# A nanobody against an SH3 domain-containing protein

The target is an SH3 domain-containing protein from Oscillatoriales, possibly just one domain of it. Its binding site combines strands, loops and a little helix.

Target sequence: MPQPKIYPHIIPAILAAYTILSSAALANQPPPPDAKGRFYNIDWPTWRVVDRDPRGLNCRRGPGINHSIVTRLRLMTLLTPVTPRRLEVDKDGDPWMEVRLSNGGSCFISANTWYVMPSWEEQGRR

Starting nanobody: QVQLVETGGGLVQAGGSLRLSCAASGNISSIFVMGWFRQAPGKQRELVAAIYTEDDAYYADSVKGRFTISRDNTKGSVYLQMNSLKPEDTAVYYCAALALTRRGYLNEYWGRGTQVTVSS

Folding the sequences together gives this model.
């Protein structure tokens, strides 16, 4: 069985069909990314790192690659956005979201399907 | 829908070995990563190991060199070989799978867990 790709070559067709659906159905589902995999809506409580880089996903002091790295987050790490949710757009127009750290701090990650995805637990919520 | 069933837990003396198995069934073609988490009493659930393919595996620092994760992609099964077990490895071990949806989010599936107890 081939390993499924983790970024969203499938998203444009699904998003077009999905915009016709009722708003009640959309309210119960994670926010979709745009055609380039970018998340400009981060109103969802649970996210997972999907970055396969063995060094981990860089989490930075500010929005953009020009900001220093606070820590690296490994594959499958559960991410919780800060409250209130903070989305920042860097100088190239790319979205970054601020997430909580277990030590009480926070940092920014690139909000793109290459690195993170919103998650839905299908069975036995913890 | 995906169902995960763990087997292979039990009681073992320190220095011993156990092999955990996780059988996945249902719509398993969309699973892109599977892994093992563990939770000891009073602690947060923590990642132990995760695997994309046979060659692309990740381990928590506390288990590197002692534990080996492997995957049978044809069956959607995942295994955790646990060697040189220590009392601090005592926990409930959970199998987890992340499935990519066509809508750009992950479905998470979790097994019920299997108890591993390492006596000193």
């Amino acid at each position: 069985m081939p390993q499924p790709k983790i970024y969203p070559h499938i998203i444009p067709a699904i998003l077009a069909a999905y915009t016709i659906l009722s708003s009640a159905a959309l309210a119960n589902q994670p926010p979709p990314p745009d055609a380039k995999g970018r998340f400009y809506n981060i109103d969802w409580p649970t996210w997972r790192v999907v970055d396969r880089d063995p060094r981990g996903l860089n989490c930075r002091r500010g929005p953009g690659i020009n900001h220093s790295i606070v820590t690296r987050l490994r594959l499958m790490t559960l991410l919780t956005p800060v409250t209130p949710r903070r989305l920042e757009v860097d100088k190239d127009g790319d979205p970054w979201m601020e997430v909580r750290l277990s030590n009480g701090g926070s940092c920014f990650i690139s909000a793109n399907t290459w690195y993170v995805m919103p998650s839905w637990e299908e069975q036995g919520r913890r | 829908q995906v169902q995960l069933v763990e087997t292979g837990g039990g009681l073992v003396q320190a220095g011993g070995s156990l092999r955990l198995s996780c059988a996945a069934s249902g719509n398993i073609s969309s699973i892109f990563v599977m892994g093992w988490f563990r939770q000891a009493p009073g602690k947060q659930r923590e990642l132990v190991a995760a695997i994309y393919t046979e060659d692309d595996a990740y381990y928590a620092d506390s288990v590197k060199g002692r534990f080996t994760i492997s995957r049978d992609n044809t069956k959607g099964s995942v295994y955790l070989q646990m060697n040189s077990l220590k009392p601090e490895d005592t926990a409930v071990y959970y199998c987890a799978a992340l499935a990519l949806t066509r809508r750009g989010y992950l479905n998470e599936y979790w097994g019920r867990g299997t108890q591993v107890t390492v006596s000193s």

Every structure and outcome here is computed, and nothing has been measured. Numbering runs sequentially along each chain, without an antibody scheme. Mutated residues always belong to the binder, and the partners they touch belong to the target. Each round builds on the current lead, the best design so far.

## CDR2 and the stem of CDR3

Problem 1. What do Y52F, T53S, L98E and E108S do together? Y52 hydrogen-bonds to V50's backbone, T53 has no steady partner, L98 rests on M76, and E108 forms a salt bridge with R48.

Solution. The variant is far less likely to bind, by the model, which cannot place it reliably. Removing a salt bridge and putting charge beside methionine are both plausible causes.

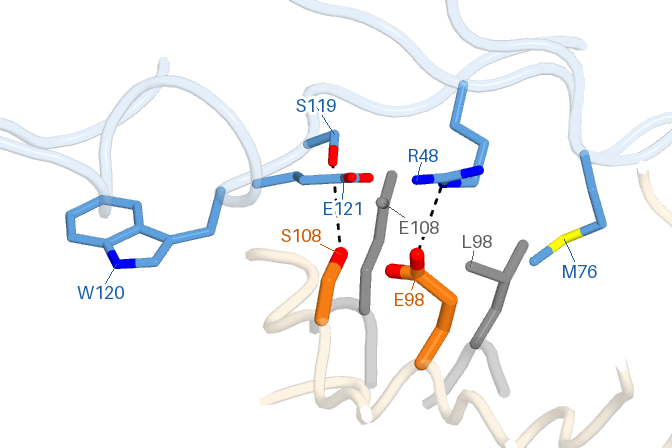
E108S and L98E near target R48, M76 and S119, with old side chains gray, new ones orange and target residues blue. These views use one predicted model apiece and draw its polar contacts as dashes; the text counts only contacts that most of the models share.

Problem 2. What about L98F alone, replacing the leucine against M76?

Solution. It is predicted to bind more tightly and becomes the current lead. F98 reaches both M76 and R48, probably because a broad ring suits methionine's sulfur and arginine's long side chain.

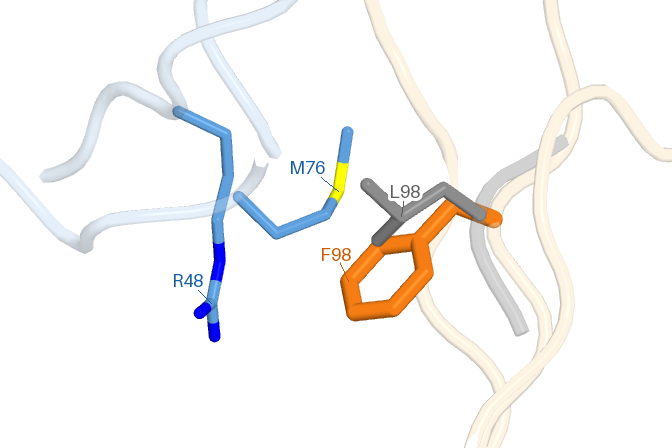
L98F with target R48 and M76.

## The tip of CDR3 and its surroundings

Problem 3. How do Y105L and L106N fare? Y105 lies against P30, P118 and W120. L106 touches R48, M117 and S119, and pairs its backbone with P118 and W120.

Solution. The modelled interface deteriorates sharply. The binder shifts, L105 only grazes Q29, and N106 touches W120 without the backbone pairing. Both substitutions probably fit this largely nonpolar patch less well.

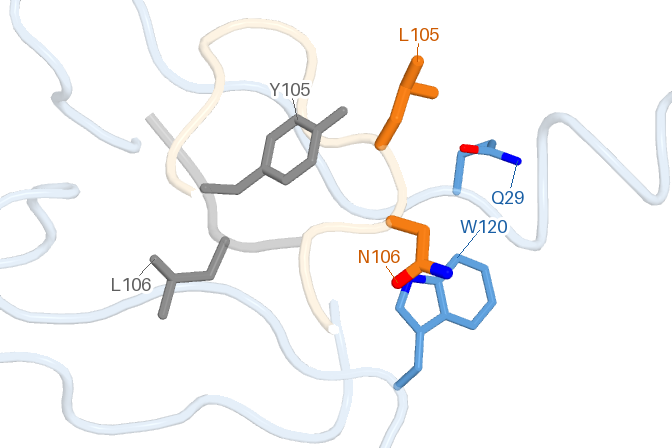
L106N and Y105L near target Q29 and W120, with the old binder laid onto the new pose.

Problem 4. What follows from Y59D and G104F? Y59, in CDR2, has no steady contact, while G104 skims P33, F39, M117 and P118.

Solution. The pair is predicted to be helpful and joins the current lead. D59's backbone hydrogen-bonds to R74, and F104 settles against P33 and T113. Either could account for the gain.

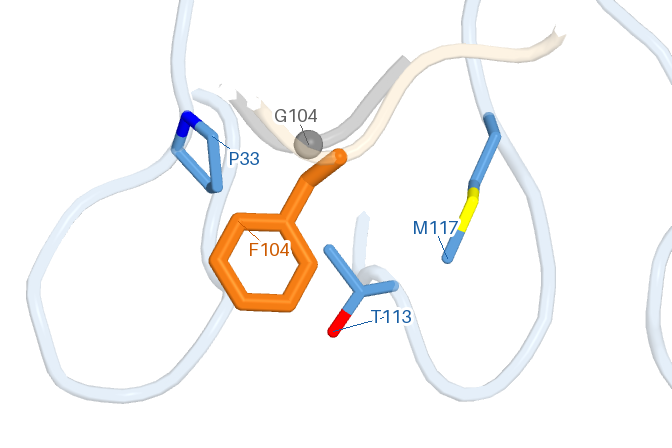
G104F with target P33, T113 and M117.

## CDR1 and the patch around target M76

Problem 5. Does V33I matter, given that V33 touches L75 and M76?

Solution. Predicted binding is about the same, and the current lead stays. I33 keeps M76 but loses L75, which binder Y52 picks up, so the changes may cancel.

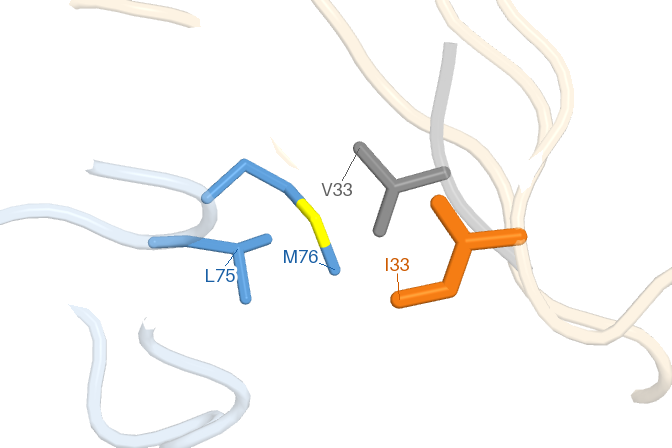
V33I with target L75 and M76.

Problem 6. What happens with F32Y and F98V? F32 contacts V50 and M76, and F98 contacts R48 and M76.

Solution. The pair is predicted to be very harmful, leaving no dependable binding arrangement. Valine probably cannot span what F98 covers, though the added hydroxyl at 32 may also interfere.

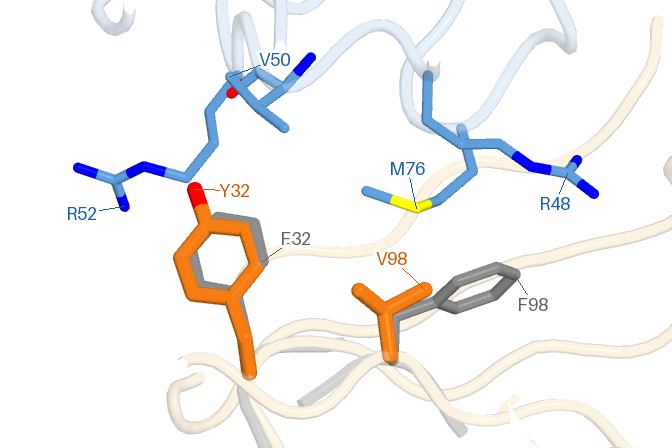
F32Y and F98V near target R48, V50 and M76, with the variant laid onto the earlier pose.

## CDR3 along the target's M117 to E122

Problem 7. How do Y52F, R103G, Y105N and L106D combine? Y52 leans on target R52, R103 hydrogen-bonds to Q29, and Y105 and L106 flank P118 and W120.

Solution. The variant is predicted to bind more weakly. In a shifted pose, F52 adds V50 and L75, but G103 and N105 make only glancing contact and D106 has no steady partner. Stripping nonpolar bulk from the tip is the likely cost.

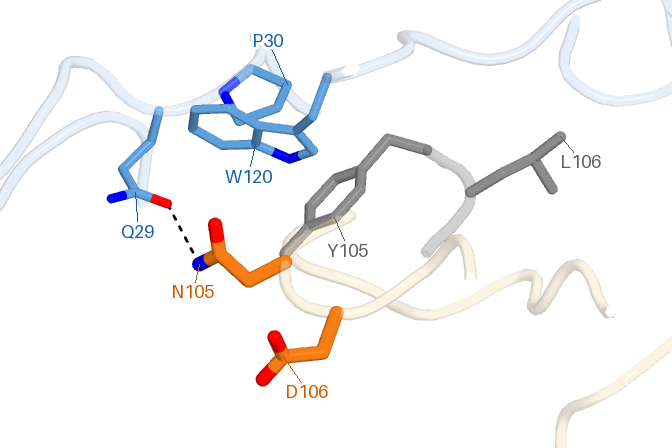
L106D and Y105N near target Q29, P30 and W120, with the old binder laid onto the new pose.

Problem 8. What of Y52Q, F98D, N107H and E108Q? Y52 touches target R52, F98 covers R48 and M76, N107 touches E122, and E108 pairs with R48.

Solution. Binding becomes much less likely, by the model, and no convincing complex emerges. As in round 1, an acid at 98 accompanies a neutral 108, so their effects cannot be separated.

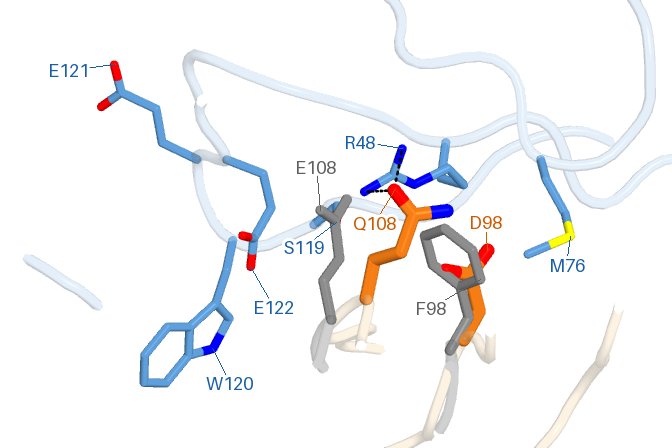
E108Q and F98D near target R48, M76 and E122.

Problem 9. What do Y105Q and Y109S do? Y105 meets P30, P118 and W120, while Y109 lies against E122.

Solution. They are predicted to be severely harmful, and the binder's position becomes uncertain. Small or flexible polar side chains probably cannot replace the two rings' flat surfaces.

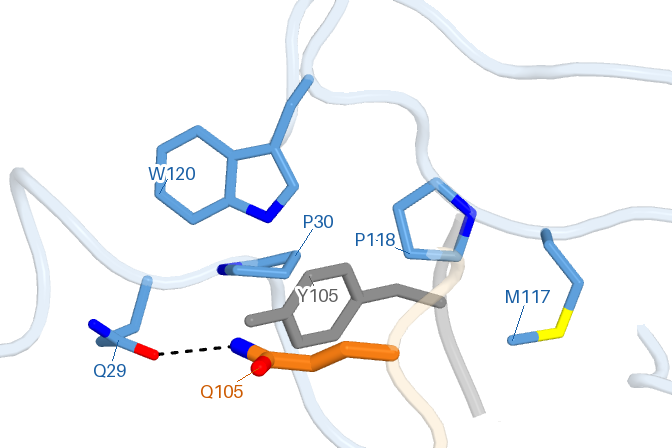
Y105Q near target P30, P118 and W120.

Problem 10. And Y105K alone, at that same site among P30, P118 and W120?

Solution. Predicted binding is far weaker. K105 merely brushes M117, the binder shifts, and its L106 loses both backbone bonds. This single mutation suggests that the tyrosine, nestled against prolines and tryptophan, also holds its neighbor in register.

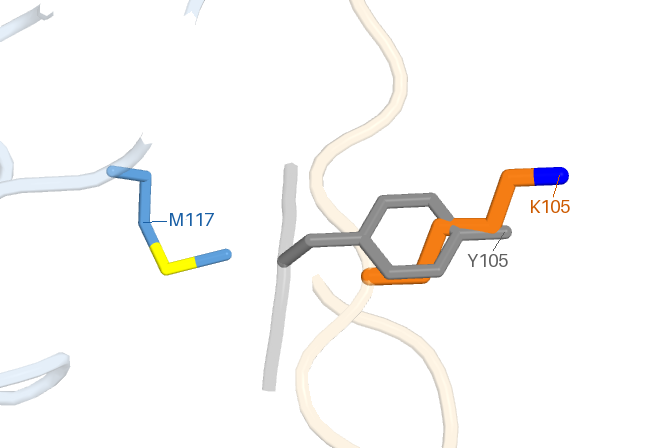
Y105K near target M117, with the old binder laid onto the new pose.

Problem 11. How do Y58L, F104Y, N107W and E108V fare? Y58 touches R52, P54 and L75 and hydrogen-bonds to R52's backbone. F104 touches P33 and T113, N107 touches E122, and E108 bonds to R48 and S119.

Solution. The modelled interface deteriorates greatly. L58 moves to R74 and L75, Y104 keeps only P33, and W107 adds W120. V108 cannot bond to R48 or S119, and binder D56 loses its salt bridge with target R52. The lost polar contacts probably outweigh the new packing.

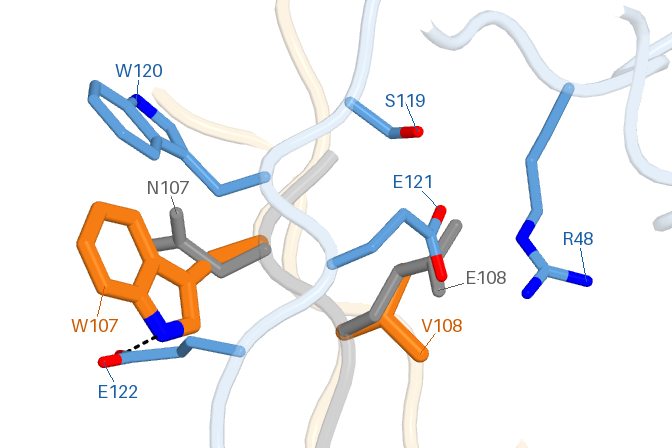
E108V and N107W with target R48, W120 and E122.

## CDR2 at target R52, alongside CDR3

Problem 12. What results from Y58L and L100T? Y58 spans R52, P54 and L75, and L100 rests on M117.

Solution. The pair is predicted to be harmful. T100 keeps M117, but L58 hardly reaches R52, and the shifted binder loses salt bridges to target R52 and R74. Tyrosine may help position CDR2, though this round does not isolate it.

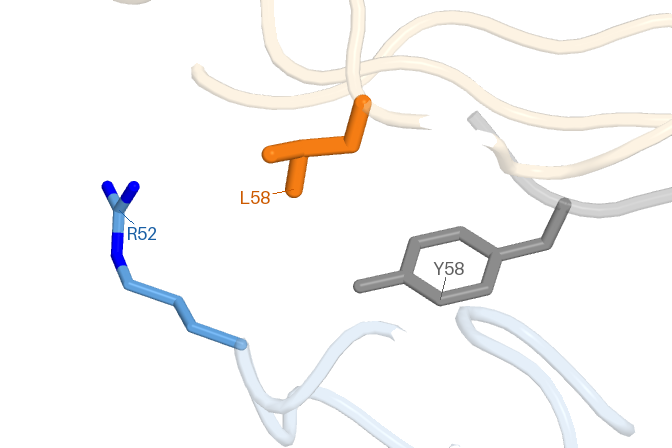
Y58L near target R52, with the old binder laid onto the new pose.

Problem 13. What about Y52I, F104G, Y105S and L106F? Y52 touches target R52, F104 touches P33 and T113, and Y105 and L106 flank P118 and W120.

Solution. The model finds binding far less likely and settles on no reliable placement. Given round 10, losing Y105 is a likely contributor.

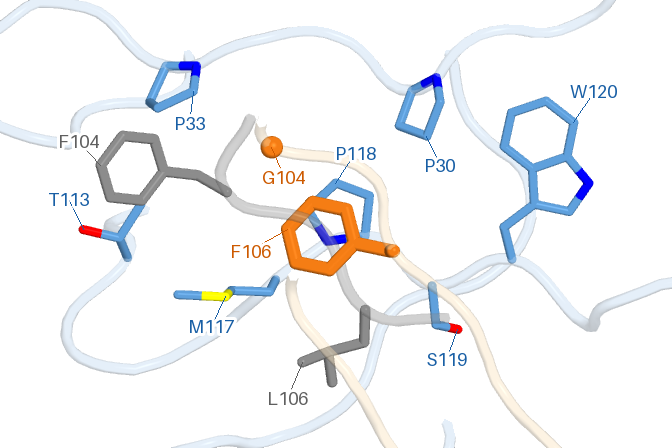
L106F and F104G near target P33, P118 and W120, with the variant laid onto the earlier pose.

Problem 14. Does D56E matter, where D56 forms a salt bridge with target R52?

Solution. It is predicted to be harmless but no better, so it is not kept. E56 retains the bridge, suggesting that either acid can reach the arginine.

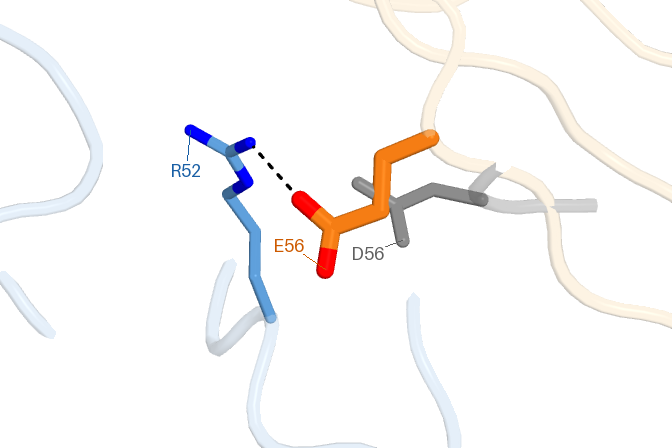
D56E with target R52.

## The CDR3 tip, CDR1 and the target's loops

Problem 15. What do Y105I and L106M do? Y105 contacts P30, P118 and W120, and L106 contacts R48, M76, M117 and S119.

Solution. The variant is predicted to bind much more weakly. I105 touches P30, W44, S119 and W120, and M106 keeps the backbone pairing. Side-chain contacts with P118 and M117 disappear, but that hardly explains so large a drop.

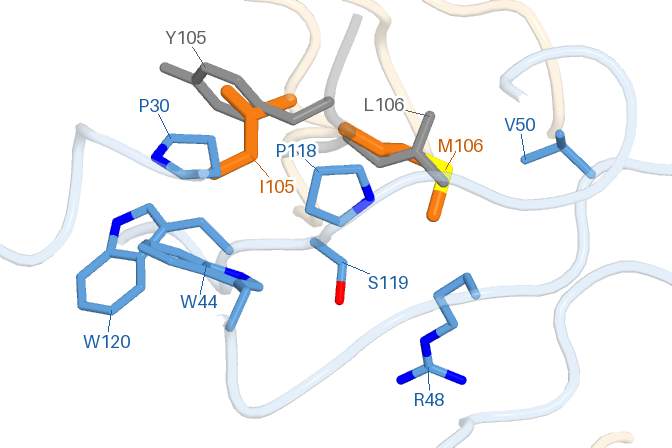
L106M and Y105I with target P30, W44, P118 and W120.

Problem 16. How do F32R, Y52F, A57T and N107K combine? F32 touches V50 and M76, Y52 touches target R52, A57 has no steady partner, and N107 touches E122.

Solution. The modelled interface improves, making this the current lead. The pose shifts: R32 lies against I6, F52 keeps target R52, T57 stays uninvolved, and binder F37 and L47 meet M76. K107 forms a salt bridge with E122, a plausible but unisolated source of the gain.

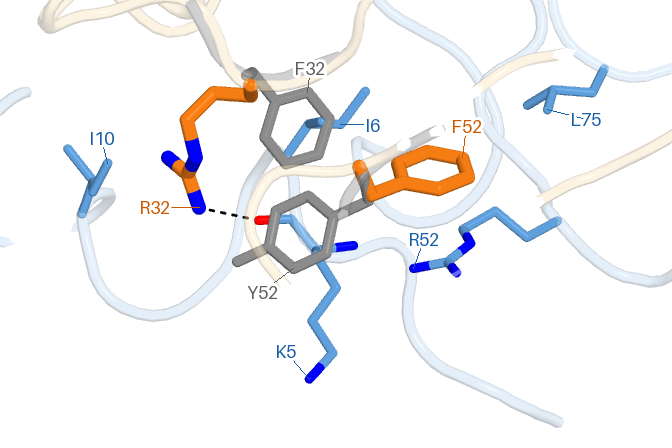
F32R and Y52F near target I6, R52 and L75, with the old binder laid onto the new pose.

Problem 17. What follows from V33I, E54D, F104G and K107R? V33 touches M76, E54 has no steady contact, F104 touches P33, and K107 pairs with E122.

Solution. Predicted binding is essentially unchanged, and the current lead stays. D54 gains a salt bridge with target R52 and R107 keeps E122, while I33 and G104 make only faint contact. Gains and losses may balance.

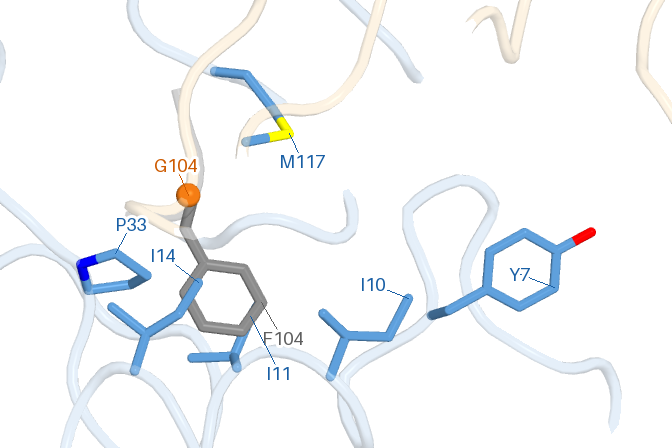
F104G with target I14, P33 and M117.

## What this target wants

The best design, from round 16, carries F32R, Y52F, A57T, Y59D, L98F, G104F and N107K. It is predicted to bind far more tightly than the start, with a confidently modelled interface.

Final sequence: QVQLVETGGGLVQAGGSLRLSCAASGNISSIRVMGWFRQAPGKQRELVAAIFTEDDTYDADSVKGRFTISRDNTKGSVYLQMNSLKPEDTAVYYCAAFALTRRFYLKEYWGRGTQVTVSS

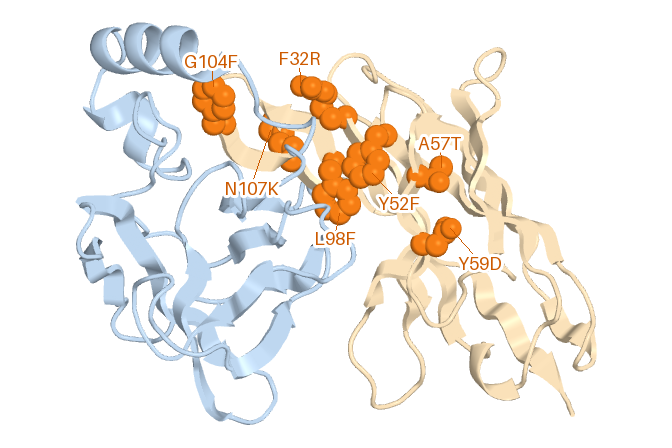
The final complex, with the target pale blue, the binder pale orange and side chains changed from the start as orange spheres.

The predictions most clearly favor two aromatic rings in CDR3: phenylalanine at 98 over target M76 and R48, and tyrosine at 105 against target P30, P118 and W120. With less direct evidence, they favor leucine at 106, its backbone paired with the target strand, and tyrosine at 58 beside target L75.

Around this core they favor complementary charges: glutamate at 108 for target R48, either acid at 56 for target R52, and lysine or arginine at 107 for target E122. Binder positions 33 and 104 appear more forgiving.

They argue against replacing Y105, placing small or acidic residues at 98, making 106 polar, or neutralizing 108, although all but the first warning rest on combined mutations.